Researcher: The target is the ferrous iron transporter FeoA-like domain-containing protein from Eubacteriales: MYSLVDASLNTLHTIKWNICSDEKMSLLEKLGLVQGAKVSVIASYFGNVIVSVNGKRIAIEKDTAERVKV

The starting nanobody, numbered sequentially along its chain, is: EVQLVESGGGVVQPGGSLRLSCAASGFTFSRVTMYWYRQAAGIERELIASINASGSIDYVDSVKGRFTISRDNSENTMYLQMNSLRAEDTGLYYCAKLRSGRGMLVLDGGPNYYWGQGTLVTVSS

Backbone model:
């Protein structure tokens, strides 16, 4: 188990859980980044990531990405 | 309205030092990752350093050991101390933040960052 920061590029990962604040948890849920969701990391840069989920591309800063486990 | 204003650029000889400032307003500075980019003439902007809300810092290899990023949350200001400057460091230096204030941004084809106007650093003998 590792975070989105350490996830292999261009492969499909399944979100296991996250340890984000209630505010960030609500936003993650709205964007589809929930337990069991499939996510692909398209780019990684200083621990910041760009992910593809539900047909959308989302830039996620390191502080948030490191709290999302796959 | 988000504003980022860079200052501190100038002309300096190789081996010299400069300290850049980025004054920020219009958002909760203490909760946002801040970035320094630079742009040499005819080249795309390149990321050189970042500092997140918890103080974690990253540098690209070309500036590591020579540049120091820092932030003062009480003054809403980010800094870049540049030492041992080289001719290849010449360019416009920009501070930046992600358009979203929550650390996530749905990419829609528009600009991903807010940028300042830049401050010019010239390293020449």
């Amino acid at each position: 188990m590792y975070s989105l920061v350490d996830a292999s590029l261009n492969t499909l990962h399944t979100i296991k859980w996250n340890i984000c604040s209630d505010e960030k948890m609500s936003l993650l849920e709205k964007l589809g980044l929930v337990q069991g969701a499939k996510v692909s990391v398209i780019a990684s840069y200083f621990g910041n990531v760009i992910v593809s989920v539900n047909g959308k591309r989302i830039a996620i800063e390191k502080d948030t990405a490191e709290r999302v486990k796959v | 309205e988000v504003q980022l204003v860079e200052s501190g650029g100038g002309v300096v000889q190789p081996g010299g030092s400069l300290r850049l400032s980025c004054a920020a307003s219009g958002f909760t500075f203490s909760r946002v990752t801040m970035y320094w980019y630079r742009q040499a003439a005819g080249i795309e902007r390149e990321l050189i350093a970042s500092i997140n809300a918890s103080g974690s810092i990253d540098y690209v290899d070309s500036v590591k050991g020579r540049f120091t990023i820092s932030r003062d949350n009480s003054e809403n200001t980010m800094y870049l101390q540049m030492n041992s400057l080289r001719a290849e460091d010449t360019g416009l230096y920009y501070c930046a933040k992600l358009r979203s204030g929550r650390g996530m941004l749905v990419l829609d084809g528009g600009p991903n960052y807010y940028w300042g106007q830049g401050t010019l650093v010239t390293v020449s003998s």

Modeller: All structures and binding effects here are predicted rather than measured.

Researcher: The first round changes the binder's M to S at position 104, in CDR3. How does it stack up against the start?

Modeller: Far behind on predicted binding. M104 nestles against the target's L27, L28, I60 and T64, whereas the serine variant has no reliable placement. A short polar side chain probably cannot fill that largely hydrophobic patch.

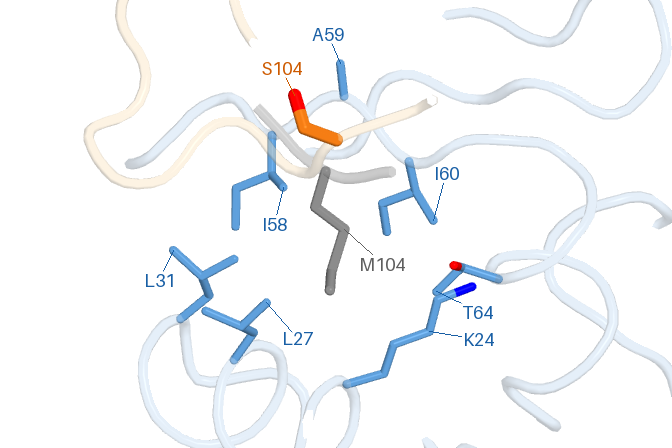
M to S at position 104 near target L27, I60 and T64, with the old side chain gray, the new orange and the target's residues blue. Throughout, dashed lines are the polar contacts of just the one model drawn; only those that persist from model to model count as bonds in the text.

Researcher: Could S to K at position 50 in CDR2, with L to Y at position 107 in CDR3, cost the binder some grip?

Modeller: Yes, the modelled grip loosens greatly. S50 grazes target F46, while L107 lies against target I50, R57 and A59 and shares a backbone hydrogen bond with R57. With both enlarged, no convincing complex forms. Either could be crowding the interface.

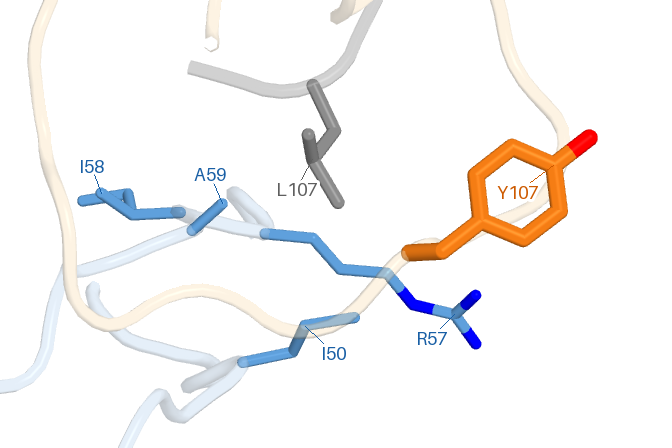
L to Y at position 107, overlaid on the earlier design's pose, near target I50, R57 and A59.

Researcher: True or false: R to Y at position 102 with G to N at position 103, both in CDR3, would cost some binding.

Modeller: True, predicted binding falls sharply. R102 rests on target L27, and G103 makes a backbone hydrogen bond with target E61. The variant's placement is uncertain, and this round cannot separate the two effects.

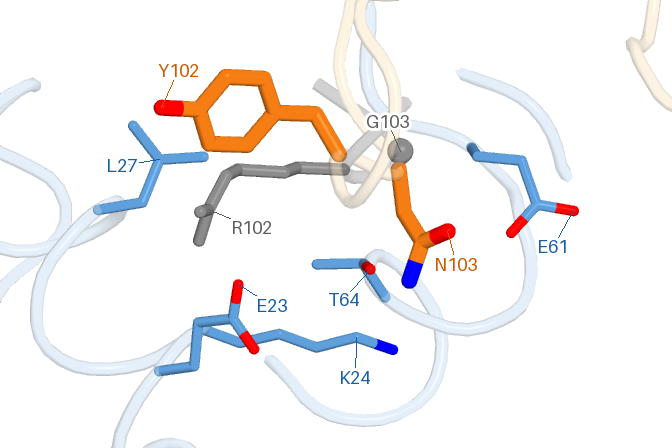
R to Y at position 102 and G to N at position 103, near target L27 and E61.

Researcher: How does G to N at position 103 alone compare with the working design?

Modeller: Far behind in the prediction, with no dependable pose, so this substitution is enough to do the damage. Glycine, lacking a side chain, may allow the close approach or backbone shape needed to bond with target E61.

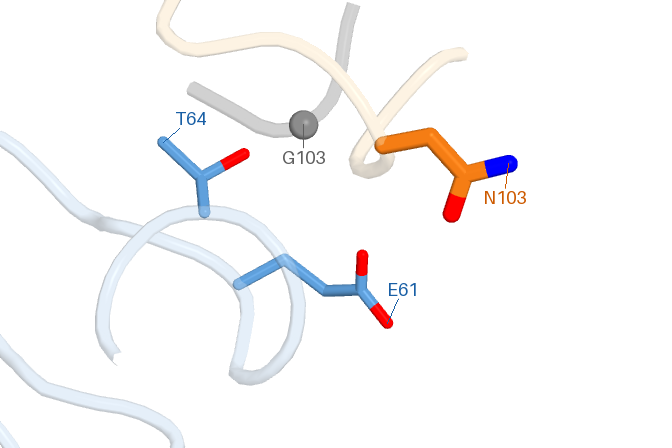
G to N at position 103, near target E61 and T64.

Researcher: Could R to L at position 102 loosen the grip?

Modeller: No, the predicted grip tightens, and this becomes the working design. Both side chains lean on L27 in a target helix, but leucine plausibly suits that nonpolar neighbour better than charged arginine does.

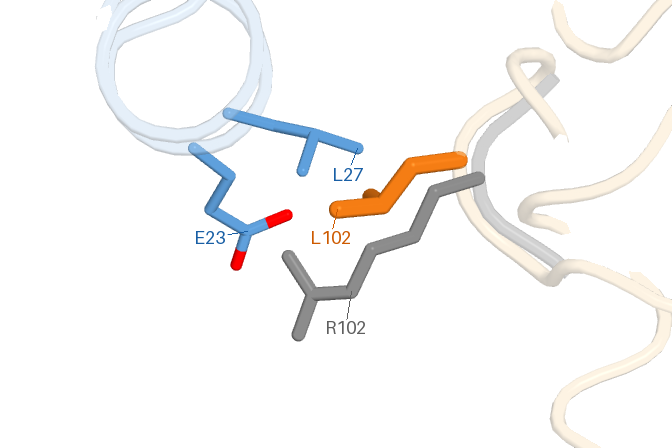
R to L at position 102, near target E23 and L27.

Researcher: True or false: L to Y at position 102 with Y to W at position 113, also in CDR3, would cost binding.

Modeller: True, a large loss is computed. L102 touches target L27, Y113 has no lasting target contact, and the variant cannot be placed with confidence. Replacing the leucine may matter, but neither substitution is isolated.

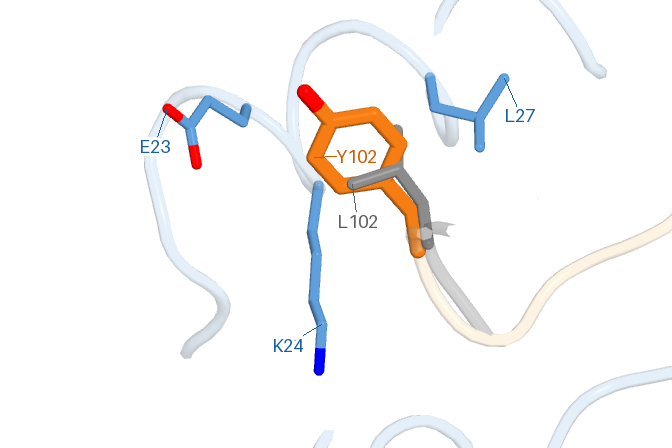
L to Y at position 102, near target E23, K24 and L27.

Researcher: Where does L to F at position 105, in CDR3, stand against the working design?

Modeller: Behind it on predicted binding. Phenylalanine keeps the backbone hydrogen bond to target A59 and adds packing there, while binder T33 gains a hydrogen bond to target E61. Those added contacts do not explain the decline.

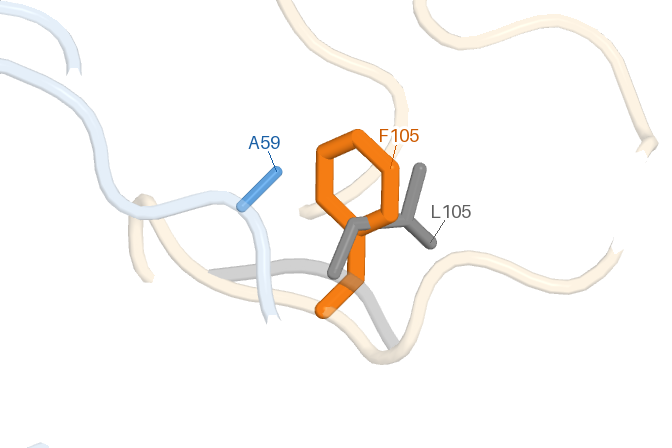
L to F at position 105, near target A59.

Researcher: Could G to R at position 103 weaken the binder's hold?

Modeller: Yes, the expected hold is much weaker. Glycine pairs its backbone with target E61, but arginine leaves no trustworthy pose. Even beside an acidic residue, a positive charge apparently cannot make up for losing glycine.

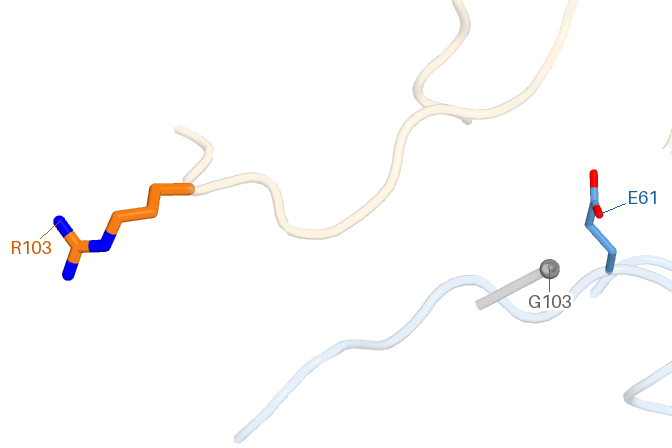
G to R at position 103, overlaid on the earlier design's pose, near target E61.

Researcher: True or false: L to V at position 102 with V to F at position 106 would cost binding.

Modeller: True, much of the modelled binding goes, and the pose becomes uncertain. In CDR3, L102 meets target L27, while V106 only brushes target L31, R57 and I58. Shorter reach at 102 or extra bulk at 106 could be responsible.

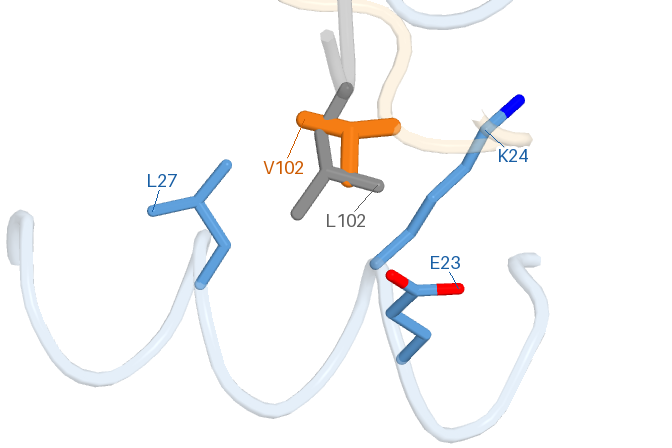
L to V at position 102, near target E23, K24 and L27.

Researcher: How does D to V at position 58 in CDR2, with G to R at position 103, stack up?

Modeller: Far behind in the prediction, without a credible complex. Binder D58 lies against target F46 and forms a salt bridge with target K62, which valine cannot make. However, R103 alone already does great harm, so the cost of losing D58 is unknown.

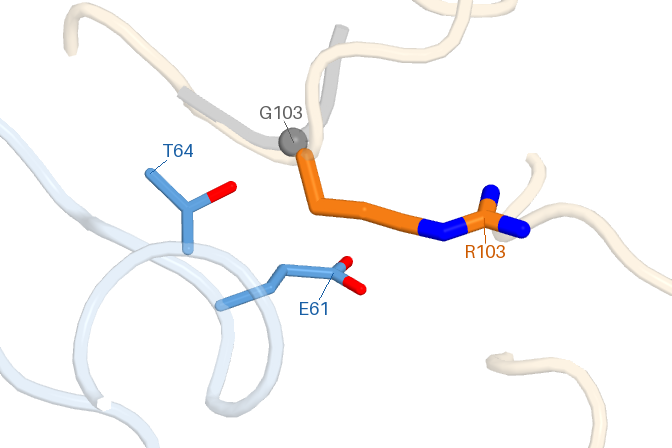
G to R at position 103, near target E61 and T64.

Researcher: Could L to R at position 98 with L to A at position 105, both in CDR3, cost some grip?

Modeller: Yes, the computed grip loosens drastically. L98 sits against target E61 and L105 bonds through its backbone to target A59, while the variant finds no settled placement. Both leucines may support the loop's fit, but their contributions cannot be separated.

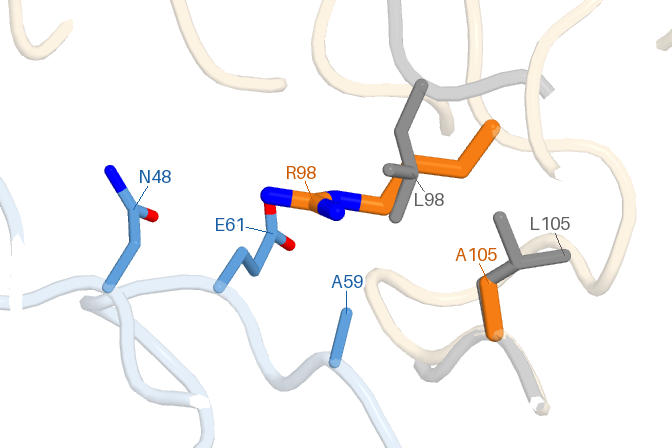
L to R at position 98 and L to A at position 105, near target N48, A59 and E61.

Researcher: True or false: T to N at position 33, in CDR1, would cost binding.

Modeller: False, it gains predicted binding and joins the working design. Threonine scarcely reaches target E61 and D63, whereas asparagine hydrogen bonds to both and packs against E61. Binder R31 loses its salt bridge to target E23, and binder N52 its contacts with D63, but the amide's fit to the two acidic residues seems to outweigh that.

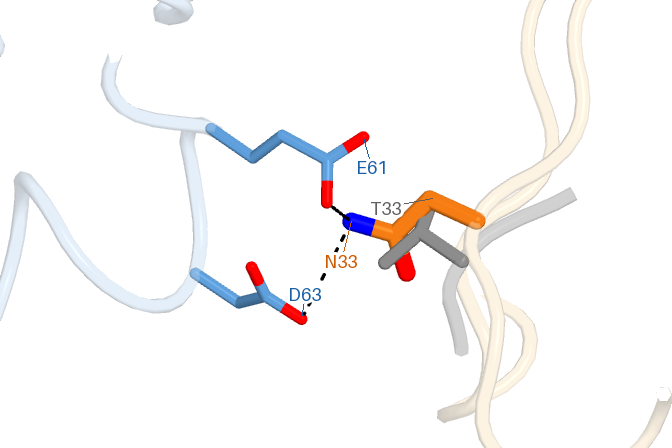
T to N at position 33, near target E61 and D63.

Researcher: How does L to Y at position 105 compare with the working design?

Modeller: It trails on modelled binding. The backbone hydrogen bond to target A59 persists, so the contacts offer no explanation. Since phenylalanine also falls behind, aromatic rings seem less suitable here than leucine.

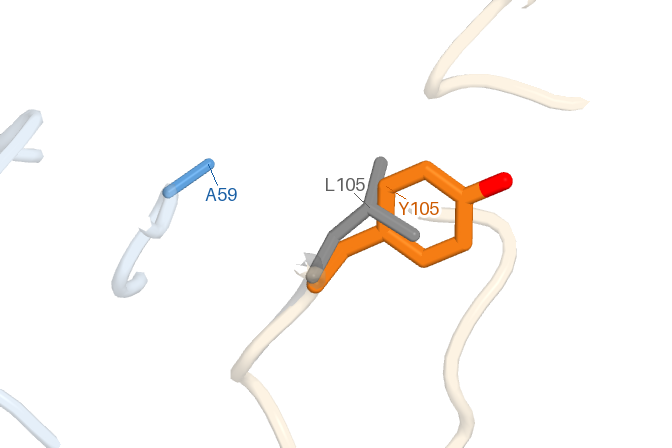
L to Y at position 105, near target A59.

Researcher: Could V to N at position 32 in CDR1, with G to T at position 101 in CDR3, loosen the grip?

Modeller: No, the predicted grip tightens, and both are carried forward. Position 32 has no persistent target contact either way, while T101 reaches target L27, which glycine does not. Binder S56 and S100 gain hydrogen bonds to target K62 and E61 respectively, and binder V106 loses its packing against target L31. Fuller coverage of L27 may help, though neither substitution can take sole credit.

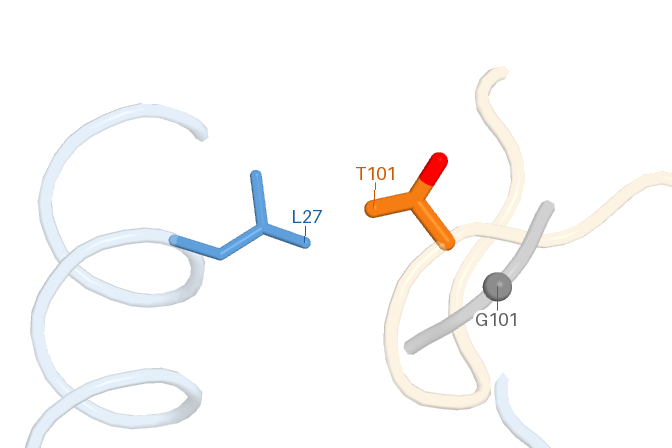
G to T at position 101, near target L27.

Researcher: True or false: L to Y at position 102 with L to V at position 107 would cost binding.

Modeller: True, computed binding drops. L102 now touches target E23, K24 and L27, and tyrosine gives up K24. V107 keeps the backbone bond to target R57 but trades target I50 for I58. The recent contacts from binder S56, S100 and T101 disappear, although binder Y113 gains a hydrogen bond to target Y45. The pair may shift how the loop sits.

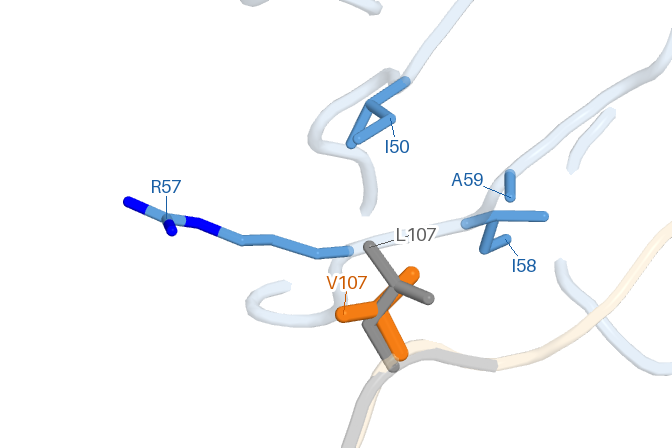
L to V at position 107, near target I50, R57, I58 and A59.

Researcher: How does G to K at position 103 stack up?

Modeller: Far behind on predicted binding. In place of glycine's backbone pairing with target E61, there is no reliable pose. As with asparagine and arginine, limited room or backbone strain is the likely cause.

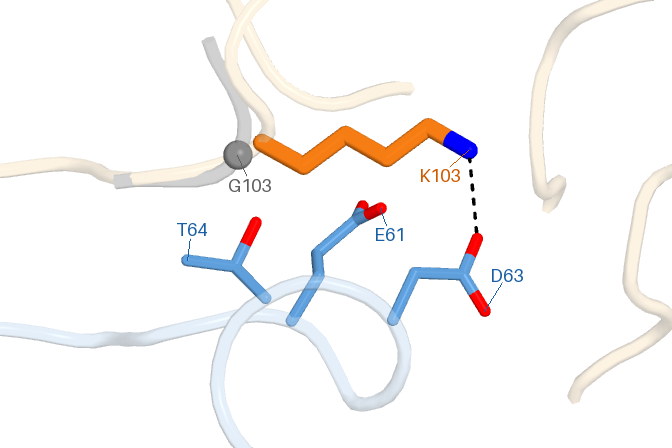
G to K at position 103, near target E61, D63 and T64.

Researcher: Which design comes out best overall?

Modeller: The one carrying N32, N33, T101 and L102, predicted to bind far better than the start: EVQLVESGGGVVQPGGSLRLSCAASGFTFSRNNMYWYRQAAGIERELIASINASGSIDYVDSVKGRFTISRDNSENTMYLQMNSLRAEDTGLYYCAKLRSTLGMLVLDGGPNYYWGQGTLVTVSS

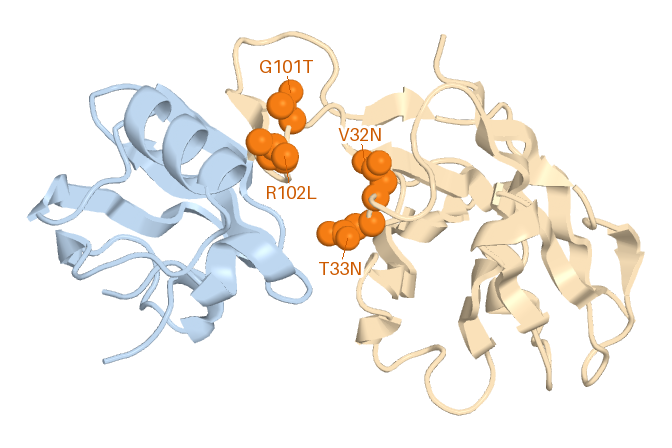
The whole final complex, with the target pale blue, the binder pale orange and side chains that differ from the start as orange spheres.

Researcher: What does this target want from a binder?

Modeller: The predictions favor a CDR3 whose G103, L105 and L107 pair their backbones with target E61, A59 and R57. Hydrophobic side chains accompany that pairing: M104 fills the patch around target L27, L28, L31 and I60, L102 lies on the helix with T101 alongside, and L107 reaches target I50.

They also favor hydrogen bond donors facing target E61 and D63, especially the binder's N33. Binder L47, S50, D58 and V60 surround target F46, and D58 pairs with target K62, although no round isolates their value.

The predictions argue against replacing G103, shrinking M104 to serine, keeping arginine at 102 or putting an aromatic ring at 105, even where the ring adds contacts.